The starting design is a 113-residue nanobody, modelled lying against a helical face of its target, a DUF1657 domain-containing protein from Cohnella. All the structures here are computed, and every effect comes from comparing predicted interfaces, so nothing has been measured.

Target: MGMPKVHEVEPQVVIMDGKMMNEPLATAGLSPGWLATELEKIGVTVDNVFLGQVDAYQQLYVDLYDDKLQVPAPQGKALLLANLKKLEADLELFAVSTKDKDAKAMYTRTSAALAQVISDLKPMLQG

Starting nanobody: QVQLVESGGGLVQPGRSLRLSCAASGYTGVIVLMAWYRQAPGKQRELVASIFLAGAIEYADSVKGRFTISRDNGKNTVYLQMNSLKPEDTAVYYCNVDLDDYWGQGTQVTVSS

This is the structural model for those sequences.
């Protein structure tokens, strides 16, 4: 009876702020050359990587600087709030445009529930 | 304590205008739908107009083009501008929020020569 310990090993940060971290690479049993090859395979240059990590299985995970891939705070929070408000507005339009009374009531109740969710989330999303 | 206070009713001649107001207070959540209903003697209460939080609006066919609903979300207040009033518009007017069962006393509108 032996349990593999690979899931107990913390990921090693091998790229930070667009630079390779040679000591963590060596600790993971890897090299800068290996890392460059992995980045080429996914079409990424090291200077576009905000954070790169390897797990115990030597799988590389990257978080990129690209404006479209920036960490989503606070821009991500503003977008989420805008999408929720748009969904609530669309439910209102469905409520006024349907003739079926049961569907109209359903859209109205759902719109009210969503409006309350938006109100509850605003302090967290507008920070 | 929940309250709905309607105001602005009165006696007017046909063709004249009135503006109704309703302030909602005591509500702890978001009011998504505000509406005006009316009830003439011997008739069932009927929807006149409704307005949602983001601005979707519905009117009864009998008032389209003559009545305009609006709301002030900051004050939880709904308004009804009633132009070109007809004797058929005579009724007690009530506001309602979110299809709730609570009703205030309403405001009387009488259109008569």
């Amino acid at each position: 009876m032996g349990m593999p310990k690979v899931h107990e090993v913390e990921p090693q940060v091998v790229i930070m702020d667009g630079k390779m971290m040679n000591e963590p690479l060596a600790t993971a049993g890897l090299s800068p050359g290996w890392l460059a090859t992995e980045l080429e395979k996914i079409g990424v240059t090291v200077d576009n990587v905000f954070l790169g990590q390897v797990d115990a299985y030597q799988q590389l995970y990257v978080d990129l600087y690209d404006d479209k891939l920036q960490v989503p705070a606070p821009q991500g929070k503003a977008l989420l709030l805008a999408n929720l408000k748009k969904l609530e507005a669309d439910l209102e339009l469905f409520a006024v445009s349907t003739k079926d009374k049961d569907a109209k009531a359903m859209y109205t109740r759902t719109s009210a529930a969503l409006a309350q969710v938006i109100s509850d989330l605003k302090p967290m999303l507008q920070g | 304590q929940v309250q709905l206070v309607e105001s602005g009713g009165g006696l007017v001649q046909p063709g004249r205008s009135l503006r109704l107001s309703c302030a909602a207070s005591g509500y702890t959540g978001v009011i998504v739908l505000m509406a005006w209903y009316r009830q003439a003697p011997g008739k069932q209460r009927e929807l006149v107009a409704s307005i949602f939080l983001a601005g979707a609006i519905e009117y009864a066919d009998s008032v389209k083009g003559r009545f305009t609903i609006s709301r002030d979300n900051g004050k939880n207040t709904v308004y009804l501008q009633m132009n070109s009033l007809k004797p058929e518009d005579t009724a007690v007017y009530y506001c309602n929020v979110d299809l709730d069962d609570y009703w205030g006393q309403g405001t009387q509108v009488t259109v008569s020569s």

Residues are numbered sequentially along each chain, without an antibody numbering scheme. The nanobody's CDR2 loop wraps around the target's Glu92, offering hydrogen bonds from the backbone of residues 53 to 55. In the same loop, Phe52 lies across the target's Glu92, Ala95, Val96 and Thr108, and Glu58 forms a salt bridge with its Lys104. From CDR1, Val30 and Val32 cover the target's Ser111, Ala112, Ala115 and Gln116, while CDR1's Leu33 and CDR3's Leu99 meet its Thr108.

Every mutation is in the nanobody. Each mutant is built from and compared with the reference, the best design up to that point.

L99P replaces the CDR3 leucine resting on the target's Thr108. Keep or toss?

Prediction: keep, as modelled binding improves. Pro99 settles against the target's Ala112 instead. Its compact ring may suit that small side chain, and it may also stiffen the loop. This mutant becomes the reference.

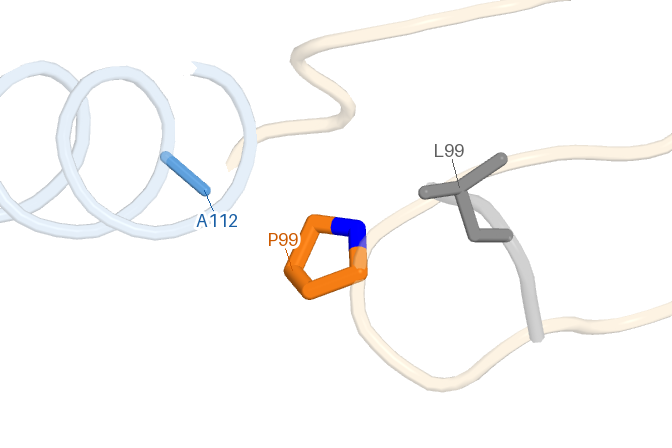
L99P near the target's Ala112, with the old binder laid onto the new pose, the old side chain in gray, the new one in orange and target residues in blue. In every panel, a dashed line is a polar contact in that particular model; the text counts only contacts that most of the models share.

Leu53 hydrogen-bonds to the target's Glu92 through its backbone. Should we expect L53I to boost binding?

Prediction: no, expect about the same. Ile53 gives up the bond and only grazes the target's Glu88 and Glu92, which suggests that this particular bond is dispensable. The reference keeps its leucine.

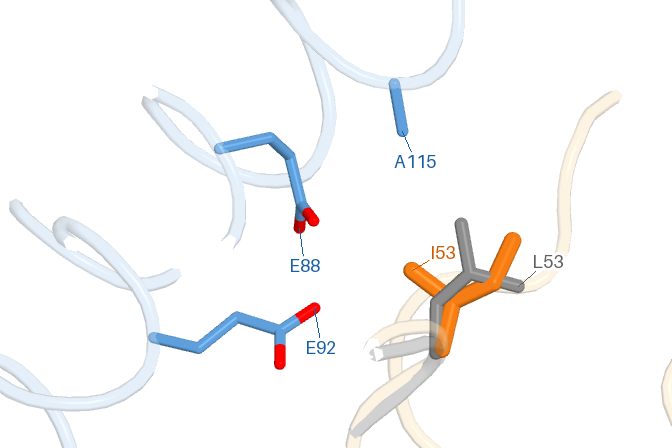
L53I beside the target's Glu88, Glu92 and Ala115.

L53R/A54G/D98W changes two residues whose backbones bond to the target's Glu92, with Ala54 also touching its Ala89, and an aspartate that skims its Thr108. Is binding tightened or loosened?

Prediction: greatly loosened, by the look of it. No reliable bound arrangement emerges. Glycine could make CDR2 floppier, and arginine or tryptophan could crowd the interface, but their effects can't be separated.

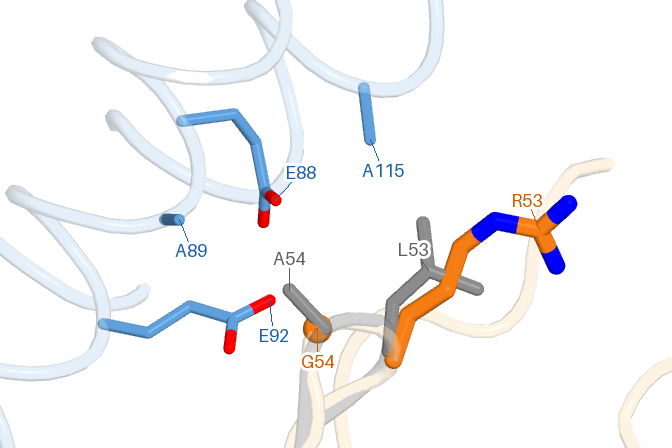
L53R and A54G, laid onto the reference pose, with the target's Glu88, Ala89 and Glu92.

F52L shrinks the residue spanning the target's Glu92, Ala95, Val96 and Thr108. Is binding stronger or weaker?

Prediction: weaker. Leu52 reaches only Glu92 and Val96, and the nanobody shifts. Its Val30 and Val32 find new contacts, but the backbone bonds from Gly55 and Ala56 to the target's Glu92, and from Val30 to its Gln116, are lost. A broad, flat ring probably fills this patch in a way leucine cannot.

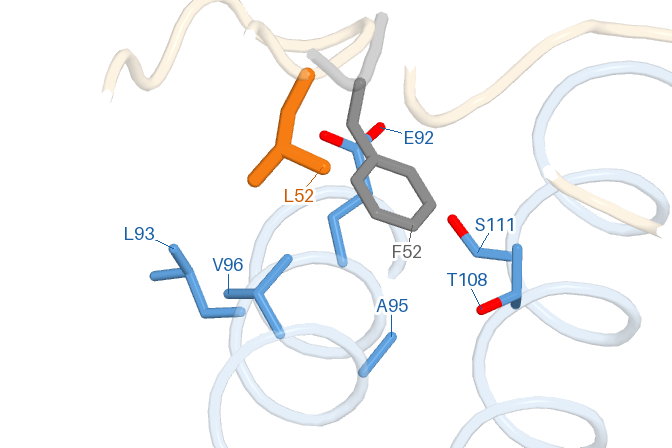
F52L among the target's Glu92, Ala95, Val96 and Thr108.

G29A/L53S/G55T alters a glycine at the edge of the target's Gln116 and two residues with backbone bonds to its Glu92. Does this mutant match, exceed or fall short of the reference?

Prediction: it falls far short. Ser53 hydrogen-bonds to Glu92, but Thr55 only brushes the target's Leu93 and Ala29 has no lasting contact. The nanobody moves, bringing its Ile31 and Leu33 into new contacts while Val30 lets go of the target's Ala115 and Gln116. Losing that CDR1 foothold may be the cost, whichever mutation causes it.

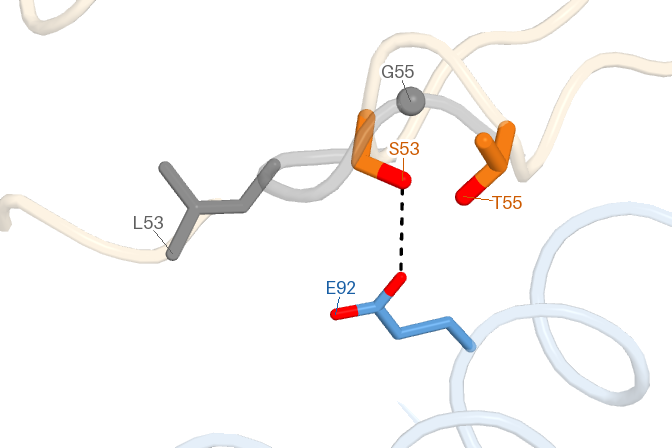
L53S and G55T near the target's Glu92, with the old binder laid onto the new pose.

V30W/F52R/P99M touches all three loops: Val30 on the target's Ala115 and Gln116, Phe52 on the patch around its Val96, and Pro99 on its Ala112. Harmful or helpful?

Prediction: very harmful. The complex no longer takes a dependable shape. Putting a charge on a largely nonpolar patch is one plausible cause, though the larger side chains at 30 and 99 could matter as much.

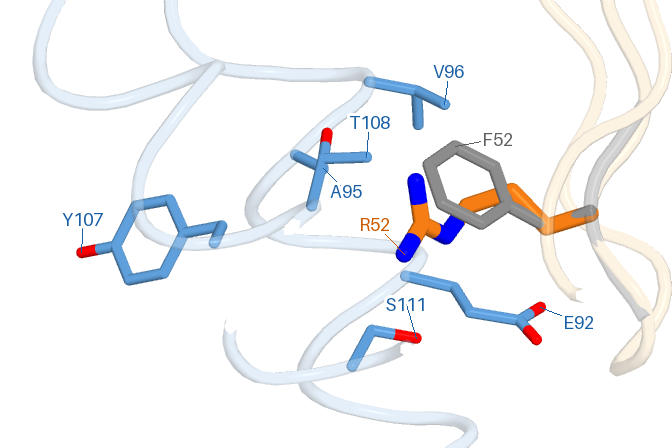
F52R, laid onto the reference pose, with the target's Glu92, Ala95, Val96 and Thr108.

In G29Y/V32P/I57T, the outgoing Val32 sits against the target's Ser111 and Ala112, while Gly29 and Ile57 lightly touch its Gln116 and Val96, respectively. Keep or toss?

Prediction: toss, as computed binding worsens sharply. Pro32 lies against the target's Ala112 and Ala115, and Tyr29 and Thr57 stay marginal. The nanobody's Val30 and Pro99 lose their packing. A reshaped CDR1 could explain this, but no one mutation is isolated.

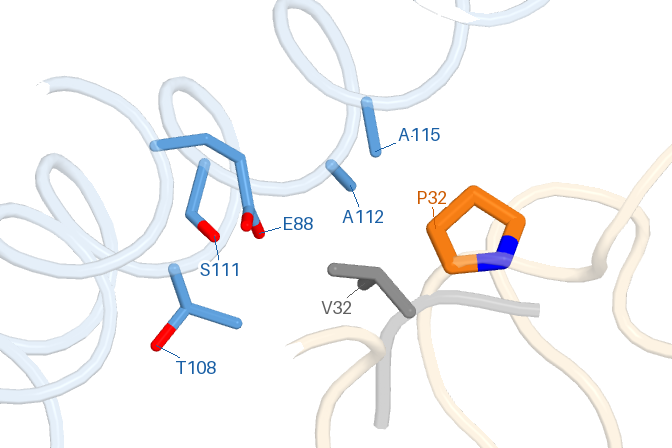
V32P facing the target's Ser111, Ala112 and Ala115.

L53I/G55H/D98E swaps two residues with backbone bonds to the target's Glu92, plus the aspartate skimming its Thr108. Is a boost likely?

Prediction: yes, expect a boost. The contacts don't explain it: Ile53 and His55 only graze the target around Glu92, and Glu98 makes no steady contact. L53I was neutral alone, so the gain presumably needs one or both of its companions, perhaps through loop shape. All three join L99P in the new reference.

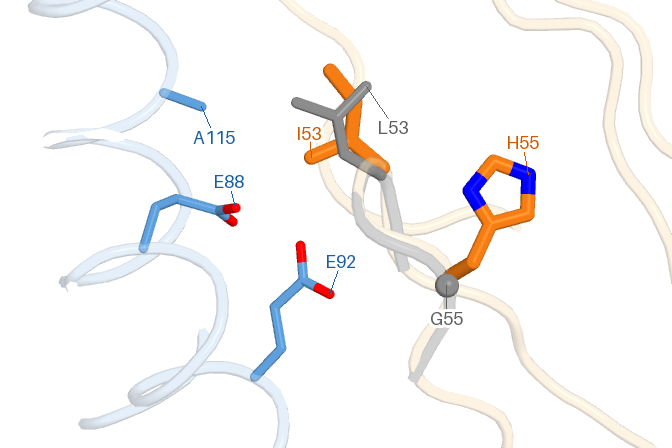
L53I and G55H beside the target's Glu88 and Glu92.

I53K/I57F/E98Y replaces peripheral residues: Ile53 near the target's Glu88 and Glu92, Ile57 near its Val96, and Glu98, which has no regular partner. Does binding tighten or loosen?

Prediction: it appears to loosen drastically. Lysine beside two glutamates looks attractive on paper, yet the mutant finds no convincing pose. With two aromatic rings arriving too, the lysine can't be judged by itself.

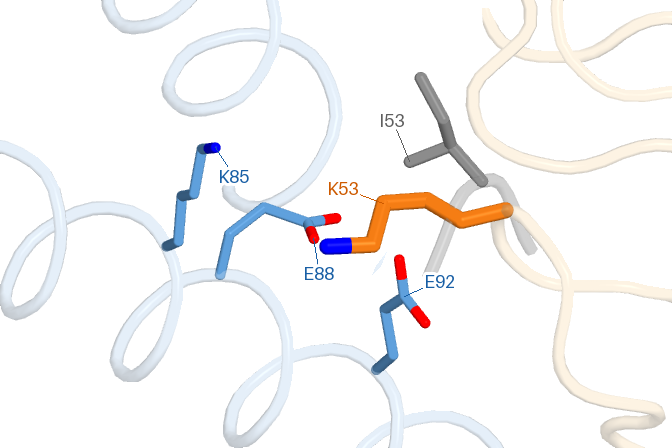
I53K, laid onto the reference pose, with the target's Lys85, Glu88 and Glu92.

Ala54 nestles against the target's Ala89 and bonds to its Glu92 through the backbone. Does A54V make binding stronger or weaker?

Prediction: much weaker. Val54 keeps the bond but leans on Glu92 in place of Ala89. The space next to the helix seems to suit a methyl group better than a branched side chain.

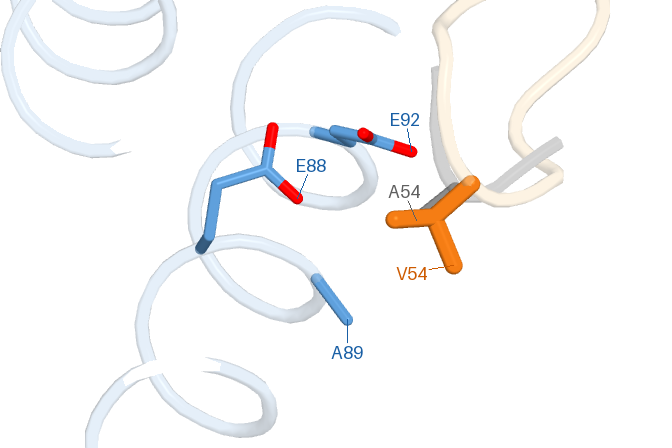
A54V with the target's Glu88, Ala89 and Glu92.

E98Y changes only the CDR3 glutamate that lacks a steady target contact. Does it match, exceed or fall short of the reference?

Prediction: it falls short by a wide margin, with no trustworthy pose. The contacts offer no explanation, though a large ring might disturb CDR3, or the negative charge might matter at a distance. This mutation could by itself account for the I53K/I57F/E98Y result, and it casts suspicion on the earlier D98W.

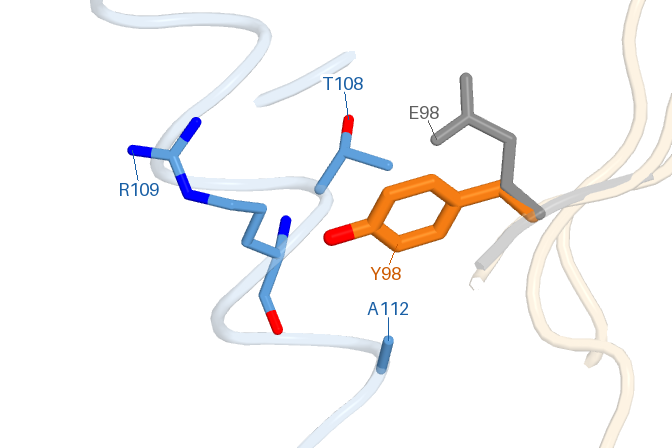
E98Y, laid onto the reference pose, near the target's Thr108, Arg109 and Ala112.

In the reference, Leu33 only brushes the target's Thr108. Is L33T harmful or helpful?

Prediction: harmful. Thr33 makes the same faint contact, so the reason isn't visible at the interface. Leucine's nonpolar bulk may support the neighbouring loops from within the nanobody.

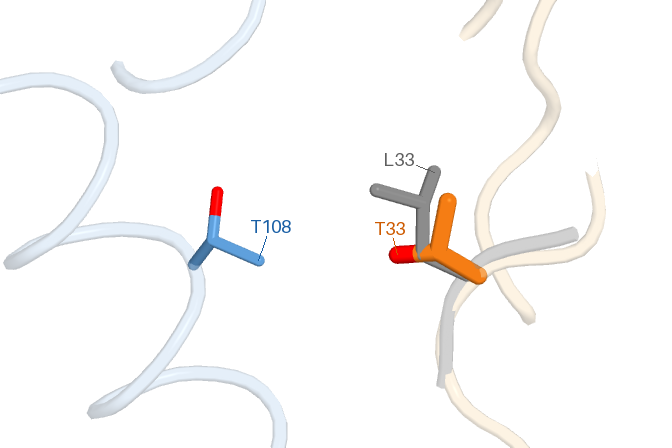
L33T next to the target's Thr108.

I53L restores the original leucine where Ile53 grazes the target's Glu88 and Glu92. Keep or toss?

Prediction: toss, since modelled binding drops steeply. The backbone bond to Glu92 returns, but the nanobody's Val30 stops packing against the target's Gln116. Leucine and isoleucine were interchangeable before His55 and Glu98 arrived, so the preference here apparently depends on the rest of the design.

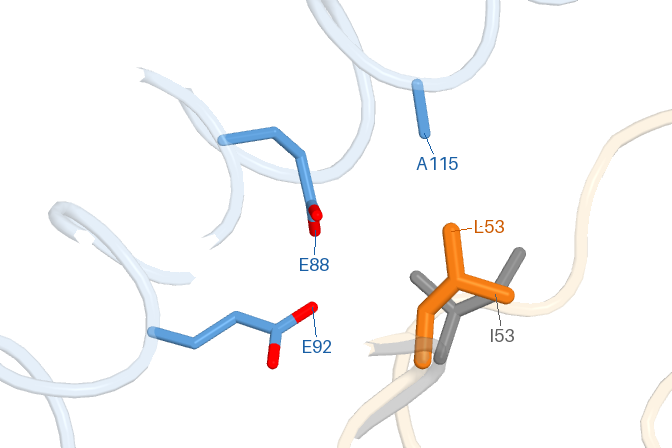
I53L beside the target's Glu88, Glu92 and Ala115.

F52Y adds a hydroxyl to the ring covering the target's Glu92, Ala95, Val96 and Thr108. Should we expect a boost?

Prediction: no, expect little change. Tyr52 keeps that footprint and hydrogen-bonds to Thr108, while the nanobody's Ala56 loses its packing with Val96. The two may cancel, and the ring seems to be what counts. Phe52 stays.

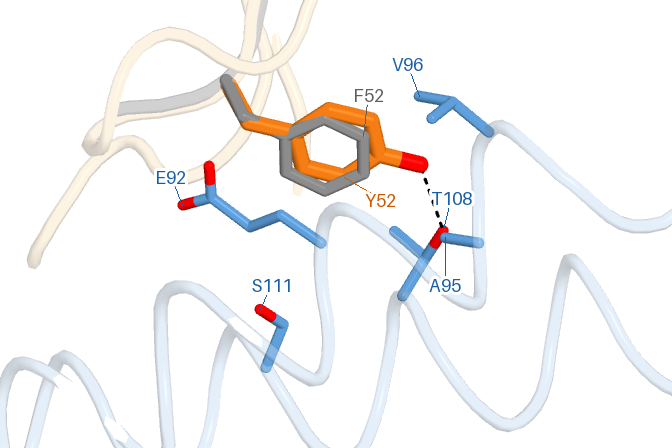
F52Y among the target's Glu92, Ala95, Val96 and Thr108.

F52M/A54V/I57L replaces that same ring, the alanine against the target's Ala89, and the isoleucine at the fringe of its Val96. Tighter or looser?

Prediction: far looser, it seems. No credible complex forms. A54V was already costly alone, and removing the ring may compound the damage, though neither F52M nor I57L is tested separately.

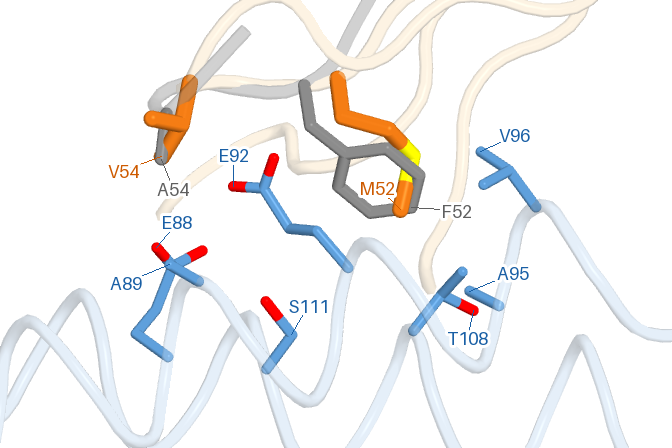
F52M and A54V with the target's Ala89, Glu92, Val96 and Thr108.

A54P puts proline where alanine meets the target's Ala89 and offers its backbone to Glu92. Stronger or weaker?

Prediction: much weaker, with no well-defined pose. Proline has no backbone NH to donate to a glutamate, and it restricts how the loop can turn. Like valine, it may also be too bulky here.

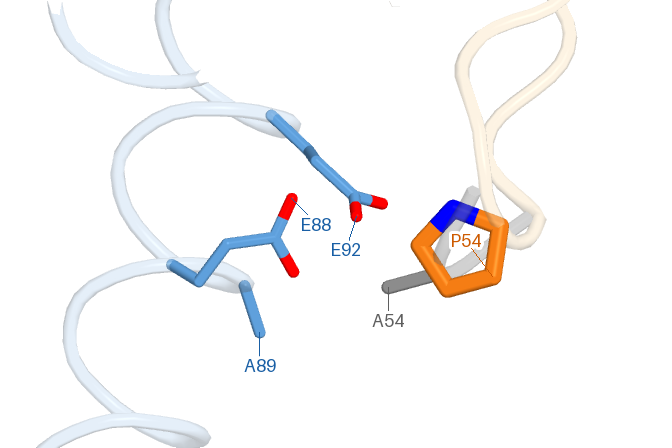
A54P near the target's Glu88, Ala89 and Glu92.

I53T puts a smaller, polar residue in place of the isoleucine skirting the target's Glu88 and Glu92. Does it match, exceed or fall short of the reference?

Prediction: it falls well short. As with leucine, a backbone bond to Glu92 appears, yet expected binding is much poorer. Threonine shares isoleucine's branching near the backbone and leucine its greasiness, so this version of the loop may need both traits together.

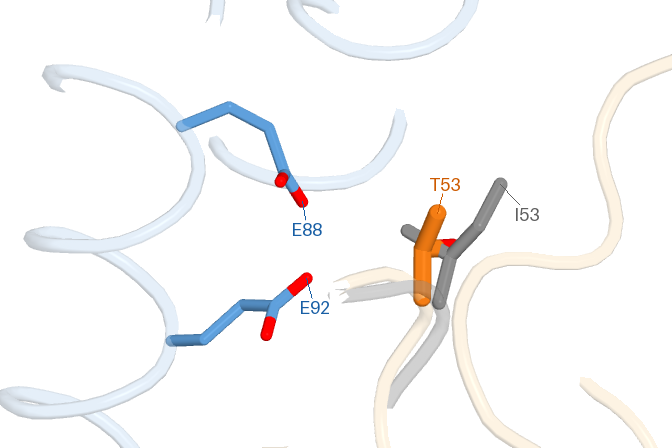
I53T beside the target's Glu88 and Glu92.

A56L/E58L/P99R replaces Ala56, which bonds to the target's Glu92 and lies against it and Val96, along with Glu58, paired with its Lys104, and Pro99, on its Ala112. Harmful or helpful?

Prediction: severely harmful. The nanobody has no consistent placement. Leu58 cannot form the salt bridge, and larger side chains now occupy two close-fitting spots, so any of the three could be responsible.

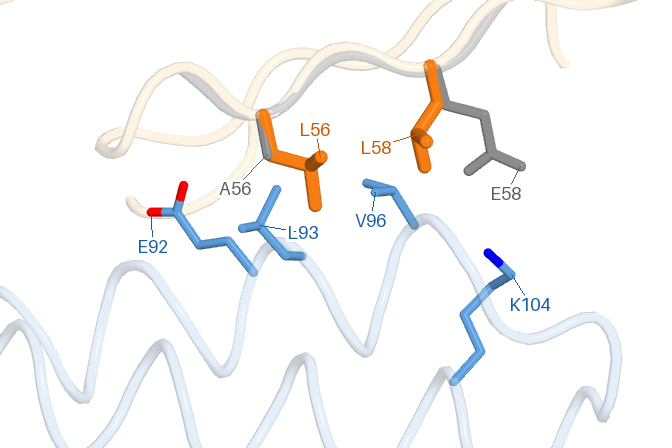
A56L and E58L, laid onto the reference pose, with the target's Glu92, Val96 and Lys104.

The best design overall is L53I/G55H/D98E/L99P. It is predicted to bind far better than the start, with moderate confidence in its modelled interface.

Final nanobody: QVQLVESGGGLVQPGRSLRLSCAASGYTGVIVLMAWYRQAPGKQRELVASIFIAHAIEYADSVKGRFTISRDNGKNTVYLQMNSLKPEDTAVYYCNVEPDDYWGQGTQVTVSS

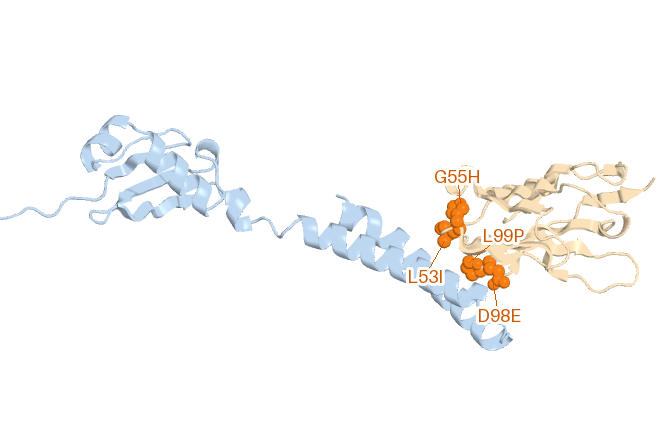
The whole final complex, with the target in pale blue, the nanobody in pale orange and side chains that differ from the start as orange spheres.

For this target, the predictions favor a close fit to its helices, centred on Glu92. They favor an aromatic ring, Phe or Tyr, at nanobody position 52, covering the target's Ala95, Val96 and Thr108. They also favor a small alanine at 54, its backbone free to bond with Glu92, and proline over leucine at 99, against the target's Ala112. The nanobody's Val30, Val32, Ala56 and Glu58 supply the remaining packing, backbone bonds and the salt bridge to the target's Lys104. These four were only changed in groups, so their individual importance is less certain.

At the margins, the predictions favor keeping Leu33, and keeping Ile53, His55 and Glu98 as a set. They argue against leucine at 52, valine or proline at 54, tyrosine at 98 and, within that set, leucine or threonine at 53. Nor do they reward hydrogen bonds for their own sake, since no single mutation that added one improved the modelled binding.